Q: The target is an Ig-like domain-containing protein from Vibrio: MTIERLHDVVQGYQVQENEDGKRSSVAQNPPLRCAEITITSTSRKEKIAIWLREHIEATLIDGRELVASQLNFKKDDVKAGYITFRPQQAVWAYVCFSEDATPIASIECELD

The starting nanobody is: EVQLVESGGGLVQAGGSLRLSCAASGFTVSTNDMGWYRQAPGKQRVVVASIDDDGDTRYANSVKGRFTISRDNAKNTVYLQMNSLKPEDTAVYYCARIYKDNGWLNPSWGQGTQVTVSS

The two are predicted to dock like this:
Amino acid sequence: MTIERLHDVVQGYQVQENEDGKRSSVAQNPPLRCAEITITSTSRKEKIAIWLREHIEATLIDGRELVASQLNFKKDDVKAGYITFRPQQAVWAYVCFSEDATPIASIECELD
Amino acid sequence: EVQLVESGGGLVQAGGSLRLSCAASGFTVSTNDMGWYRQAPGKQRVVVASIDDDGDTRYANSVKGRFTISRDNAKNTVYLQMNSLKPEDTAVYYCARIYKDNGWLNPSWGQGTQVTVSS
């Protein structure tokens, strides 16, 4: 998997949805460091199917490594965070990490 | 207000069984994707099992054949039946609503229940 990092965001709120489908914001303290990314399967022939969030890691500029605390995608066939990539398919995603101060040096997706 | 309350954790000998329960309020379990996660000390929280809104189940390889996720829609409750427990299963277990639509949403978490498996 490869990641293209598009845009960084510091997110001080979480969005909640009630039973009526209405959304509200609640404070997130400490705030999250987030990024808009494109994730691309590097597989040439085979589908890759995984729970993706726990394979997305950030390296901070101080060398610490964090696993994604949150991951959202625009893909209709995602069930319970389980996602299937066709060969070389690219998917847009929004990823967050539980870090409020230290900038992210890199974001990577490593499969076993 | 969304709430998830886990229960049923405890201390158990290796080879034993536990059943975890997750009582949900503020949303309907049967129309949401639900999951059980666990977090061992010093490690990240990882998925163990999921049940989607169609009732389809998935399991992490480390628990396949030993754990079963289920739901009781009348009680708005999700369960994790854990059999043949190993010391490696020792963790805090969390219930979650795994929510995805066209917006930005995070899983809603419960407070967790401790499971300790002794040899």

Where do they meet?

A: Mostly along the target's strands, around E17, W51 and N72, and at its loop carrying K79 and A80. The binder uses all three CDRs and some framework. Numbering runs sequentially along each chain, without an antibody scheme. All structures and binding effects here are computed predictions, not laboratory measurements.

Q: Each step alters the best design so far, the parent sequence. What does K100I+N102G+W104F do?

A: It is predicted to bind worse. In the parent's CDR3, K100 hydrogen-bonds to the backbone of target K75, N102 only grazes the surface, and W104 rests against target N72, W92 and Y94. The variant cannot be placed reliably, so its contacts are unknown.

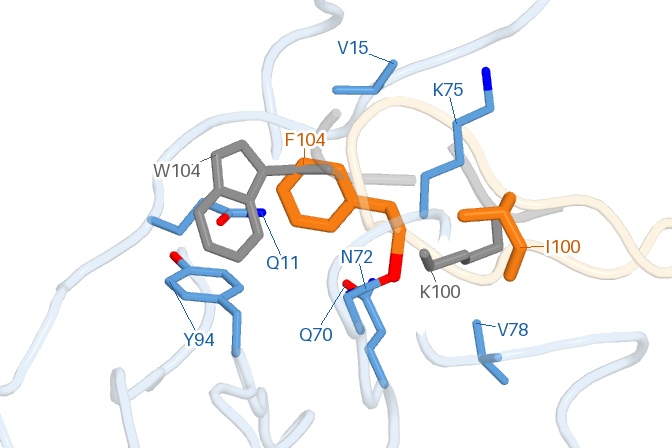
W104F and K100I near target N72, K75 and Y94, with old side chains gray, new ones orange and target residues blue. The close-ups each come from a single predicted structure, whose polar contacts are dashed; only those that persist from model to model count as bonds in the text.

Q: What about D53E+Y99I+D101N?

A: Predicted binding is about the same, so the parent stays. Binder D53 and D101 lose salt bridges to target K79 and R23, and Y99 its hydrogen bond to target E17. The replacements make slight contact at most, which leaves the tie unexplained.

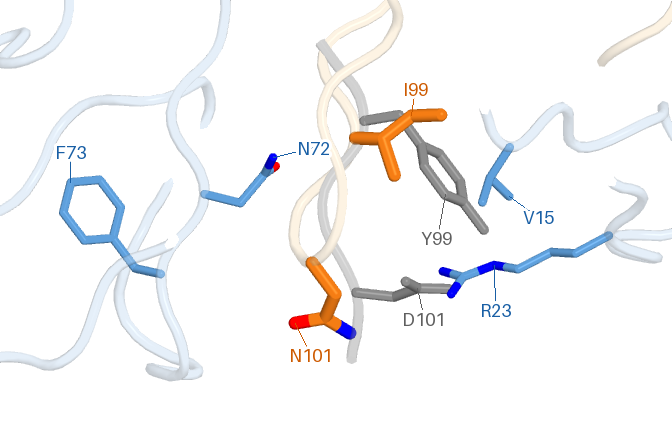
D101N and Y99I near target R23 and N72, with the old binder laid onto the new pose.

Q: And R58E+N106K?

A: This pair is expected to hurt. R58 in CDR2 lies against target W51 and Y82, while binder N106 hydrogen-bonds to target Q14. No dependable pose emerges, but aromatic faces generally suit arginine better than glutamate, which may contribute.

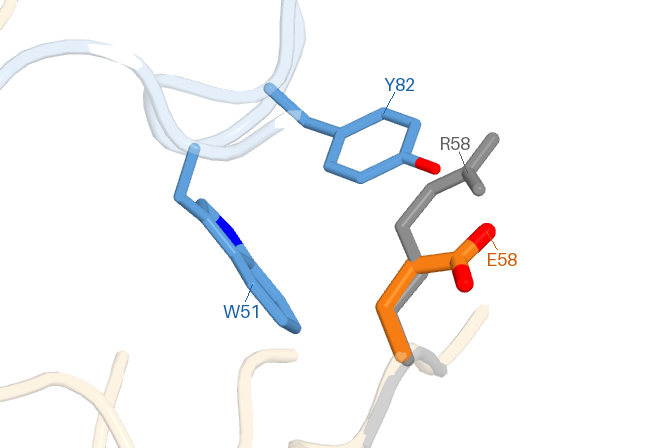
R58E beside target W51 and Y82, laid onto the earlier pose.

Q: How does R58Y+K100L+N106R fare?

A: It is predicted to bind worse, with its placement uncertain. Leucine lacks the amine that binder K100 can offer the target backbone, though the changes at 58 and 106 could matter as much.

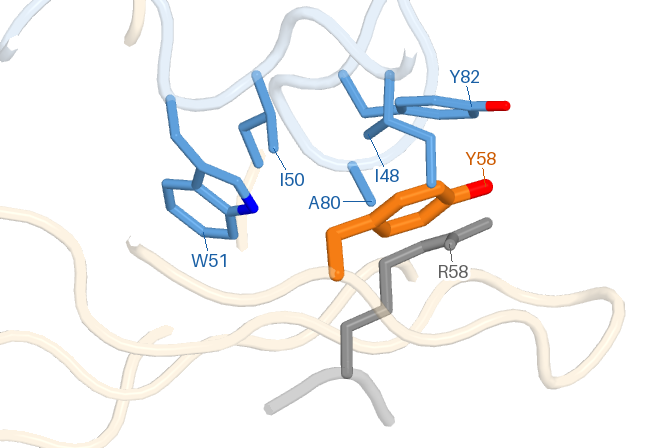
R58Y near target W51, A80 and Y82.

Q: What happens with W104F+P107Y?

A: It is predicted to bind better and becomes the parent sequence. Binder F104 stays against target N72 and Y94, exchanging W92 for L71. Where P107 has no consistent contact, Y107 leans on target R53 and hydrogen-bonds to it. That new anchor is a plausible cause, though the step does not isolate it.

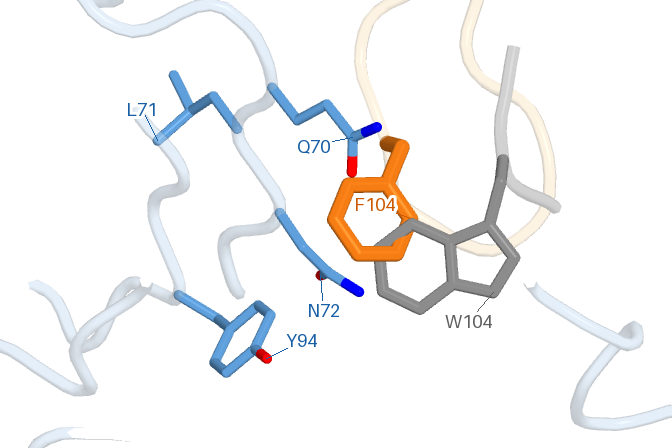
W104F near target L71, N72 and Y94, with the old binder laid onto the new pose.

Q: From there, I98L+N102Y+F104M?

A: These changes are expected to hurt badly, and no clear pose results. In the parent, I98 touches target A80, the N102 backbone bonds to target N72, and F104 meets target Y94. Losing the flat ring or reshaping the other side chains may spoil CDR3's fit.

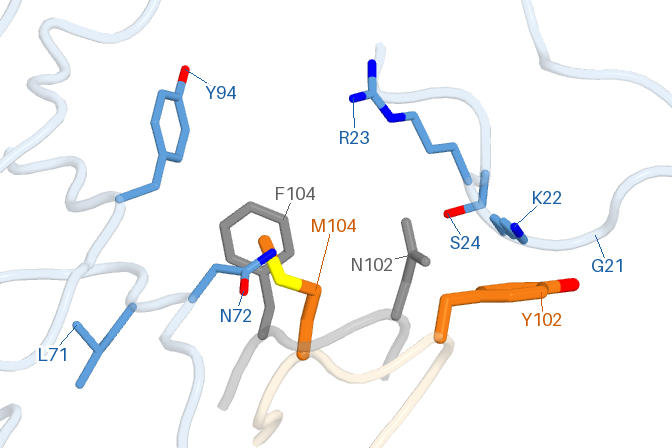
F104M and N102Y near target R23, N72 and Y94, laid onto the earlier pose.

Q: What of R58Y+F104W+N106R?

A: Expected binding holds level, and the parent is kept. Binder Y58 meets target W51 and Y82 as arginine does, W104 keeps the partners of F104, and R106 merely brushes target V15 and Q70. Either aromatic ring seems acceptable at 104.

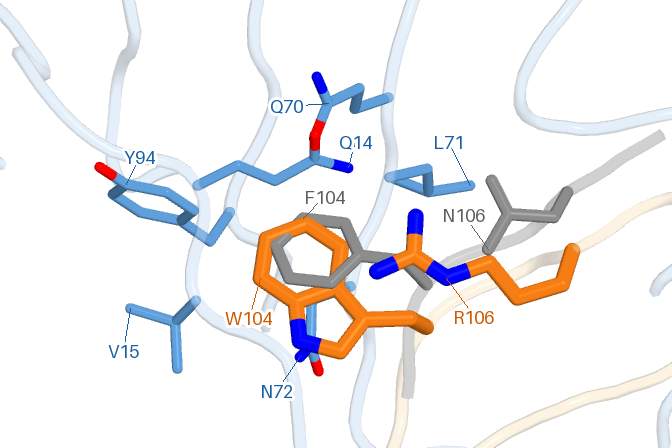
F104W and N106R near target V15, Q70, N72 and Y94.

Q: And I98W+K100F+L105N?

A: That variant is predicted to bind far worse and has no reliable placement. The parent's L105 pairs backbones with target L71 and nestles against target F73 and G81. Polar asparagine may suit that spot poorly, and tryptophan at 98 may crowd target A80.

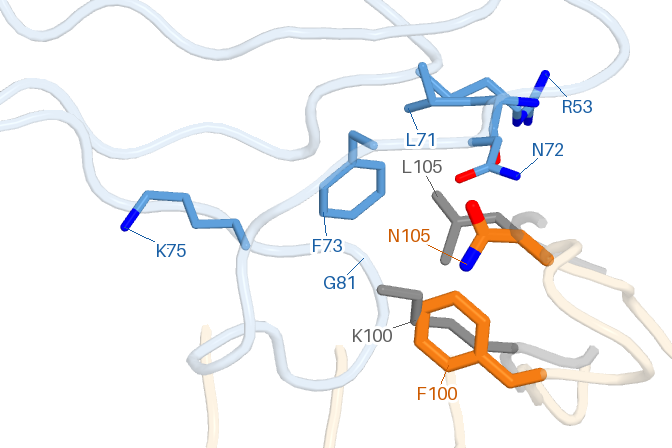
L105N and K100F near target L71, F73 and K75, laid onto the earlier pose.

Q: How about R58S+N102Q+G103T?

A: Much worse binding is predicted, without a trustworthy pose. Serine is probably too short to replace binder R58 across target W51 and Y82. The other changes enlarge CDR3 residues beside target N72, so the blame cannot be assigned.

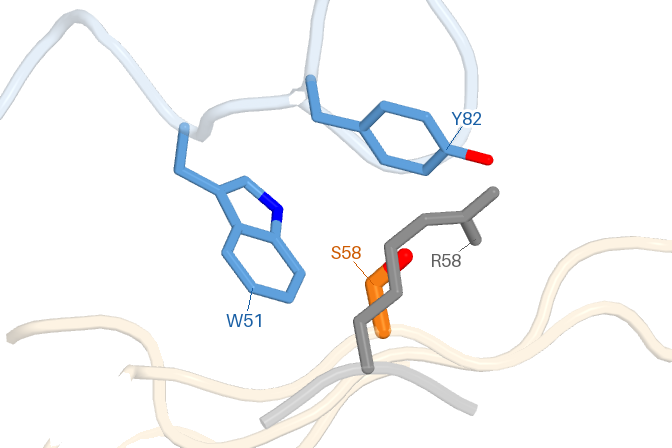
R58S beside target W51 and Y82.

Q: What does D52Y+D53L do in CDR2?

A: It is expected to hurt greatly. Binder D52 sits against target K79, and D53 forms a salt bridge with it. The new arrangement is unresolved, but removing both acids beside a lysine is a likely cost.

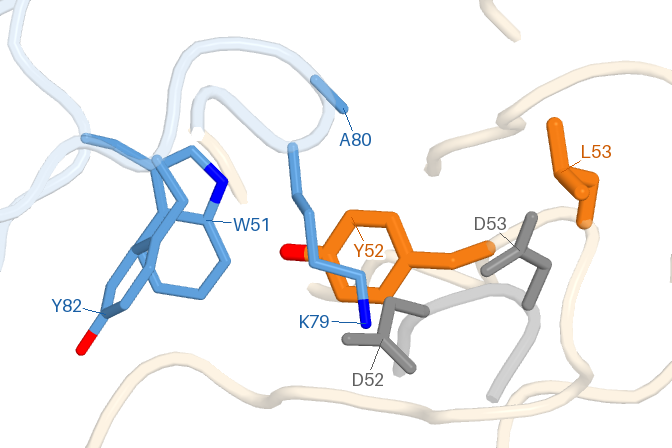
D52Y and D53L near target K79 and A80.

Q: And D54G+G103L+F104S?

A: This step is expected to help, giving a new parent sequence. Binder L103 reaches target V15, Q16, E17, K74 and W92, and pairs backbones with target F73. S104 trades ring packing for a hydrogen bond to target N72, and binder K100 gains a bond to the F73 backbone. These gains may outweigh the salt bridge to target K79 lost with D54.

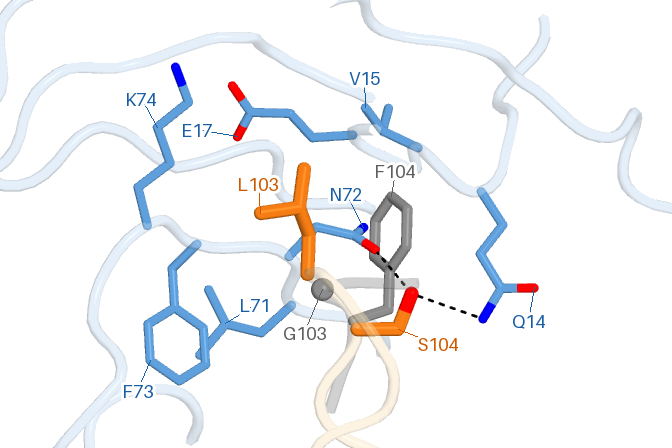
G103L and F104S among target V15, E17, N72 and F73.

Q: What follows from R58Y+I98V+L103F?

A: It is predicted to bind far worse, with no settled pose. Phenylalanine may not fit where binder L103 sits, and valine shortens the side chain touching target A80. R58Y appears in an earlier tie, which casts some suspicion on the other two.

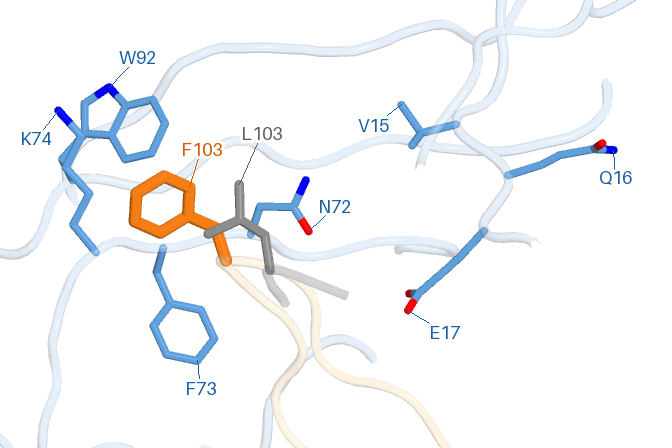
L103F near target V15, E17, K74 and W92.

Q: And R58Y+N102L?

A: This pair is also expected to hurt severely. In this parent, N102 lies along target Q16 and E17 and hydrogen-bonds to the E17 backbone. Leucine's side chain cannot make such a bond, a possible explanation, although the variant's contacts are uncertain.

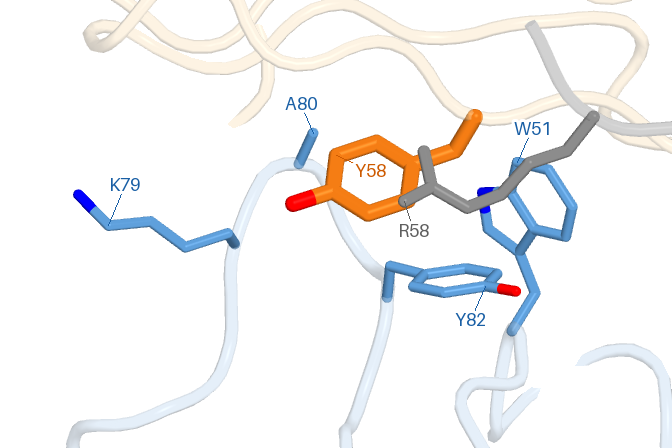
R58Y near target W51, K79 and Y82.

Q: What about D33N+S50G+D52P?

A: Binding is predicted to be far worse, and the binder cannot be positioned confidently. The parent's D33, in CDR1, bonds to the backbone of target A80, while S50 and D52 touch target W51 and K79. Less negative charge near K79, or a CDR2 distorted by glycine and proline, could be responsible.

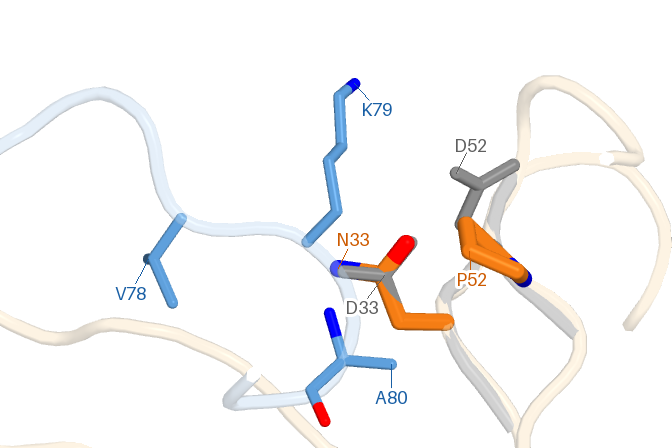
D33N and D52P near target K79 and A80, laid onto the earlier pose.

Q: How does L103G+S104W+N106I fare?

A: It is predicted to bind better and is carried forward. Binder G103 gives up leucine's packing but keeps the backbone bond to target F73. W104 spreads over target V15, R23, L71, N72 and Y94, and I106 meets target E17 and R23, whereas asparagine hardly reaches the target. Binder R97 gains a salt bridge to E17, and Y99 a hydrogen bond. Bulk at 104 and 106 seems to make up for its loss at 103.

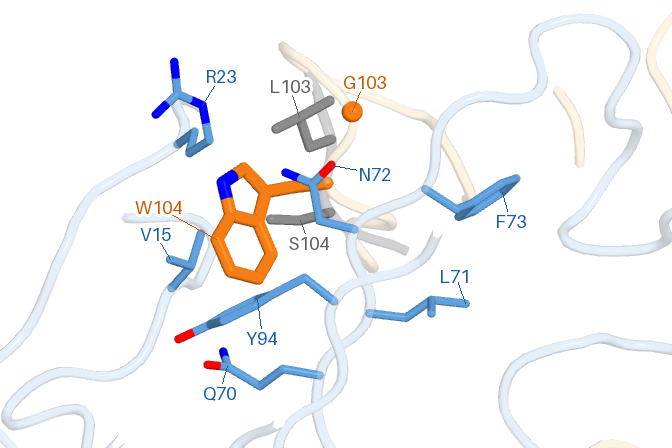
S104W and L103G among target V15, R23, F73 and Y94.

Q: What does D52I+D53Q+G103H do?

A: It is expected to hurt a great deal, leaving no credible pose. The binder again loses the acids facing target K79, and histidine might disturb the backbone pairing with target F73.

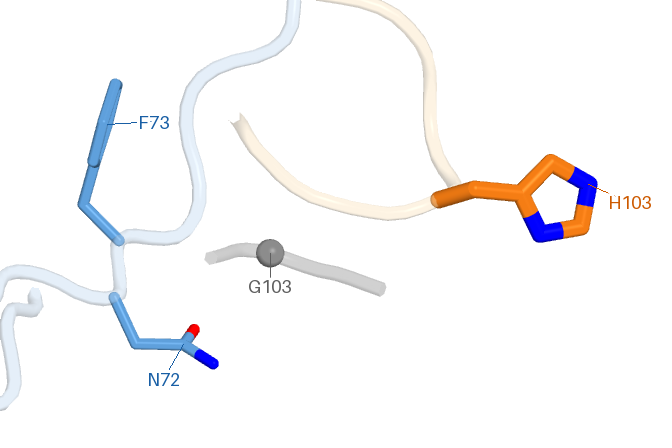
G103H beside target N72 and F73, laid onto the earlier pose.

Q: And R58Y+N102G+Y107E?

A: Far worse binding is predicted. Binder Y58 leaves target W51 for K79 and A80 while keeping Y82, and G102 retains the backbone bond to target N72. E107 replaces tyrosine's packing and hydrogen bond with a salt bridge to target R53, and framework Q44 loses its bond to target V67. Charge pairing apparently does not offset the losses.

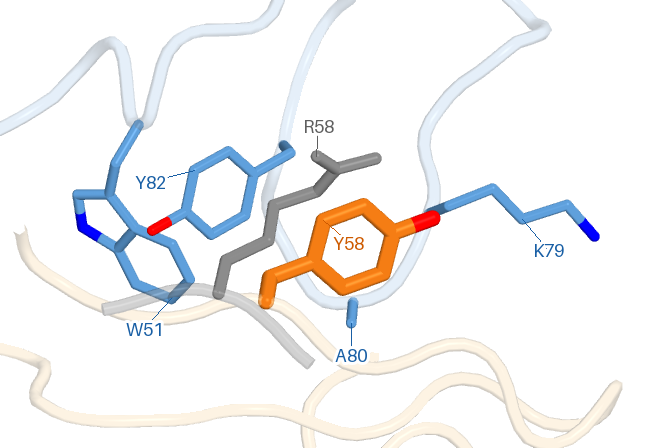
R58Y among target W51, K79, A80 and Y82.

Q: What about Y59F+R97K+G103Y?

A: It is predicted to bind worse. Binder 59 still only skims target W51, K97 keeps the salt bridge to target E17, and Y103 keeps the backbone pairing while adding contact with target F73 and K74. Binder N102 loses its bond to target N72, but with gains elsewhere, the contacts do not clearly explain the decline.

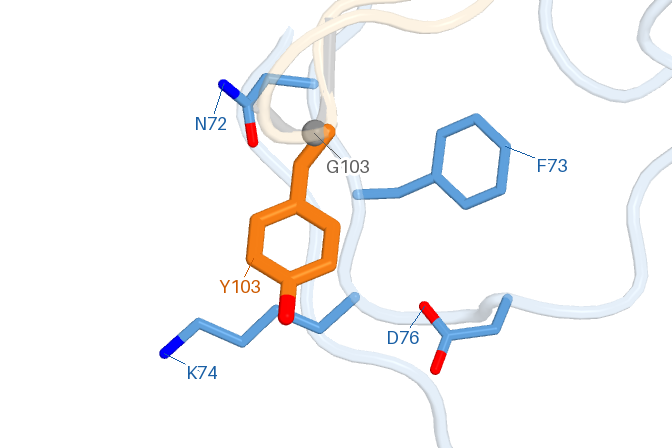
G103Y near target N72, F73 and K74.

Q: And S50W+I98L?

A: These are expected to hurt sharply, and the pose is undetermined. The binder's small S50 sits against target W51, where tryptophan may not fit, and leucine's different branching may disturb the contact of I98 with target A80.

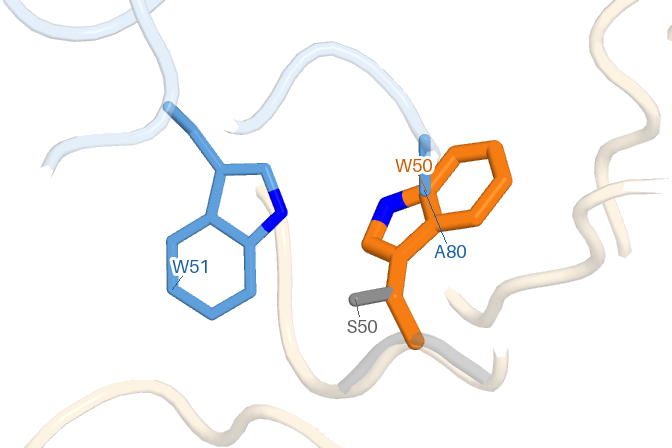
S50W near target W51 and A80, laid onto the earlier pose.

Q: Which design ranks highest overall?

A: The one from the L103G+S104W+N106I step: EVQLVESGGGLVQAGGSLRLSCAASGFTVSTNDMGWYRQAPGKQRVVVASIDDGGDTRYANSVKGRFTISRDNAKNTVYLQMNSLKPEDTAVYYCARIYKDNGWLIYSWGQGTQVTVSS

It differs from the start by D54G+N106I+P107Y and is predicted to bind far better, with a confidently modelled interface.

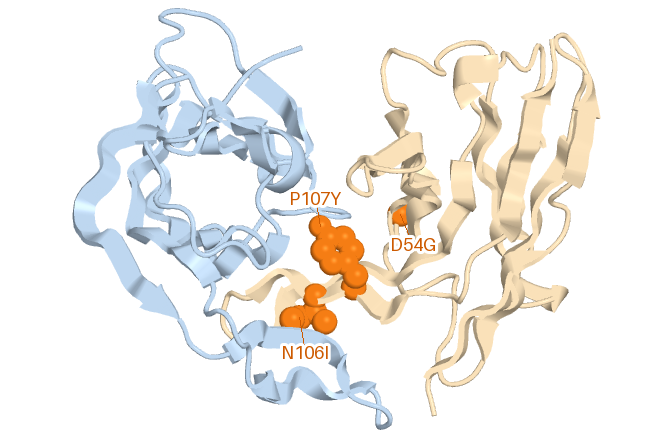
The whole final complex, target pale blue and binder pale orange, with side chains that differ from the start as orange spheres.

Q: What does this target want from a binder?

A: The predictions favor a CDR3 whose backbone at 102, 103 and 105 bonds to the target strand from L71 to F73. Around it, they favor tryptophan at 104 with glycine at 103, aliphatic side chains at 105 and 106, and tyrosine at 107 against target R53. Complementary charges flank this core, with binder R97, K100 and D101 facing target E17, D76 and R23.

Elsewhere, they favor binder acids at 33, 52 and 53 around target K79, isoleucine at 98 on target A80, and small S50 and long R58 against target W51. The acid at binder 54 appears dispensable.

They disfavor removing several acids near K79 together, and every variant replacing binder S50, I98 or N102 is predicted to bind worse. Because the changes come in groups, these preferences at single positions remain inferences.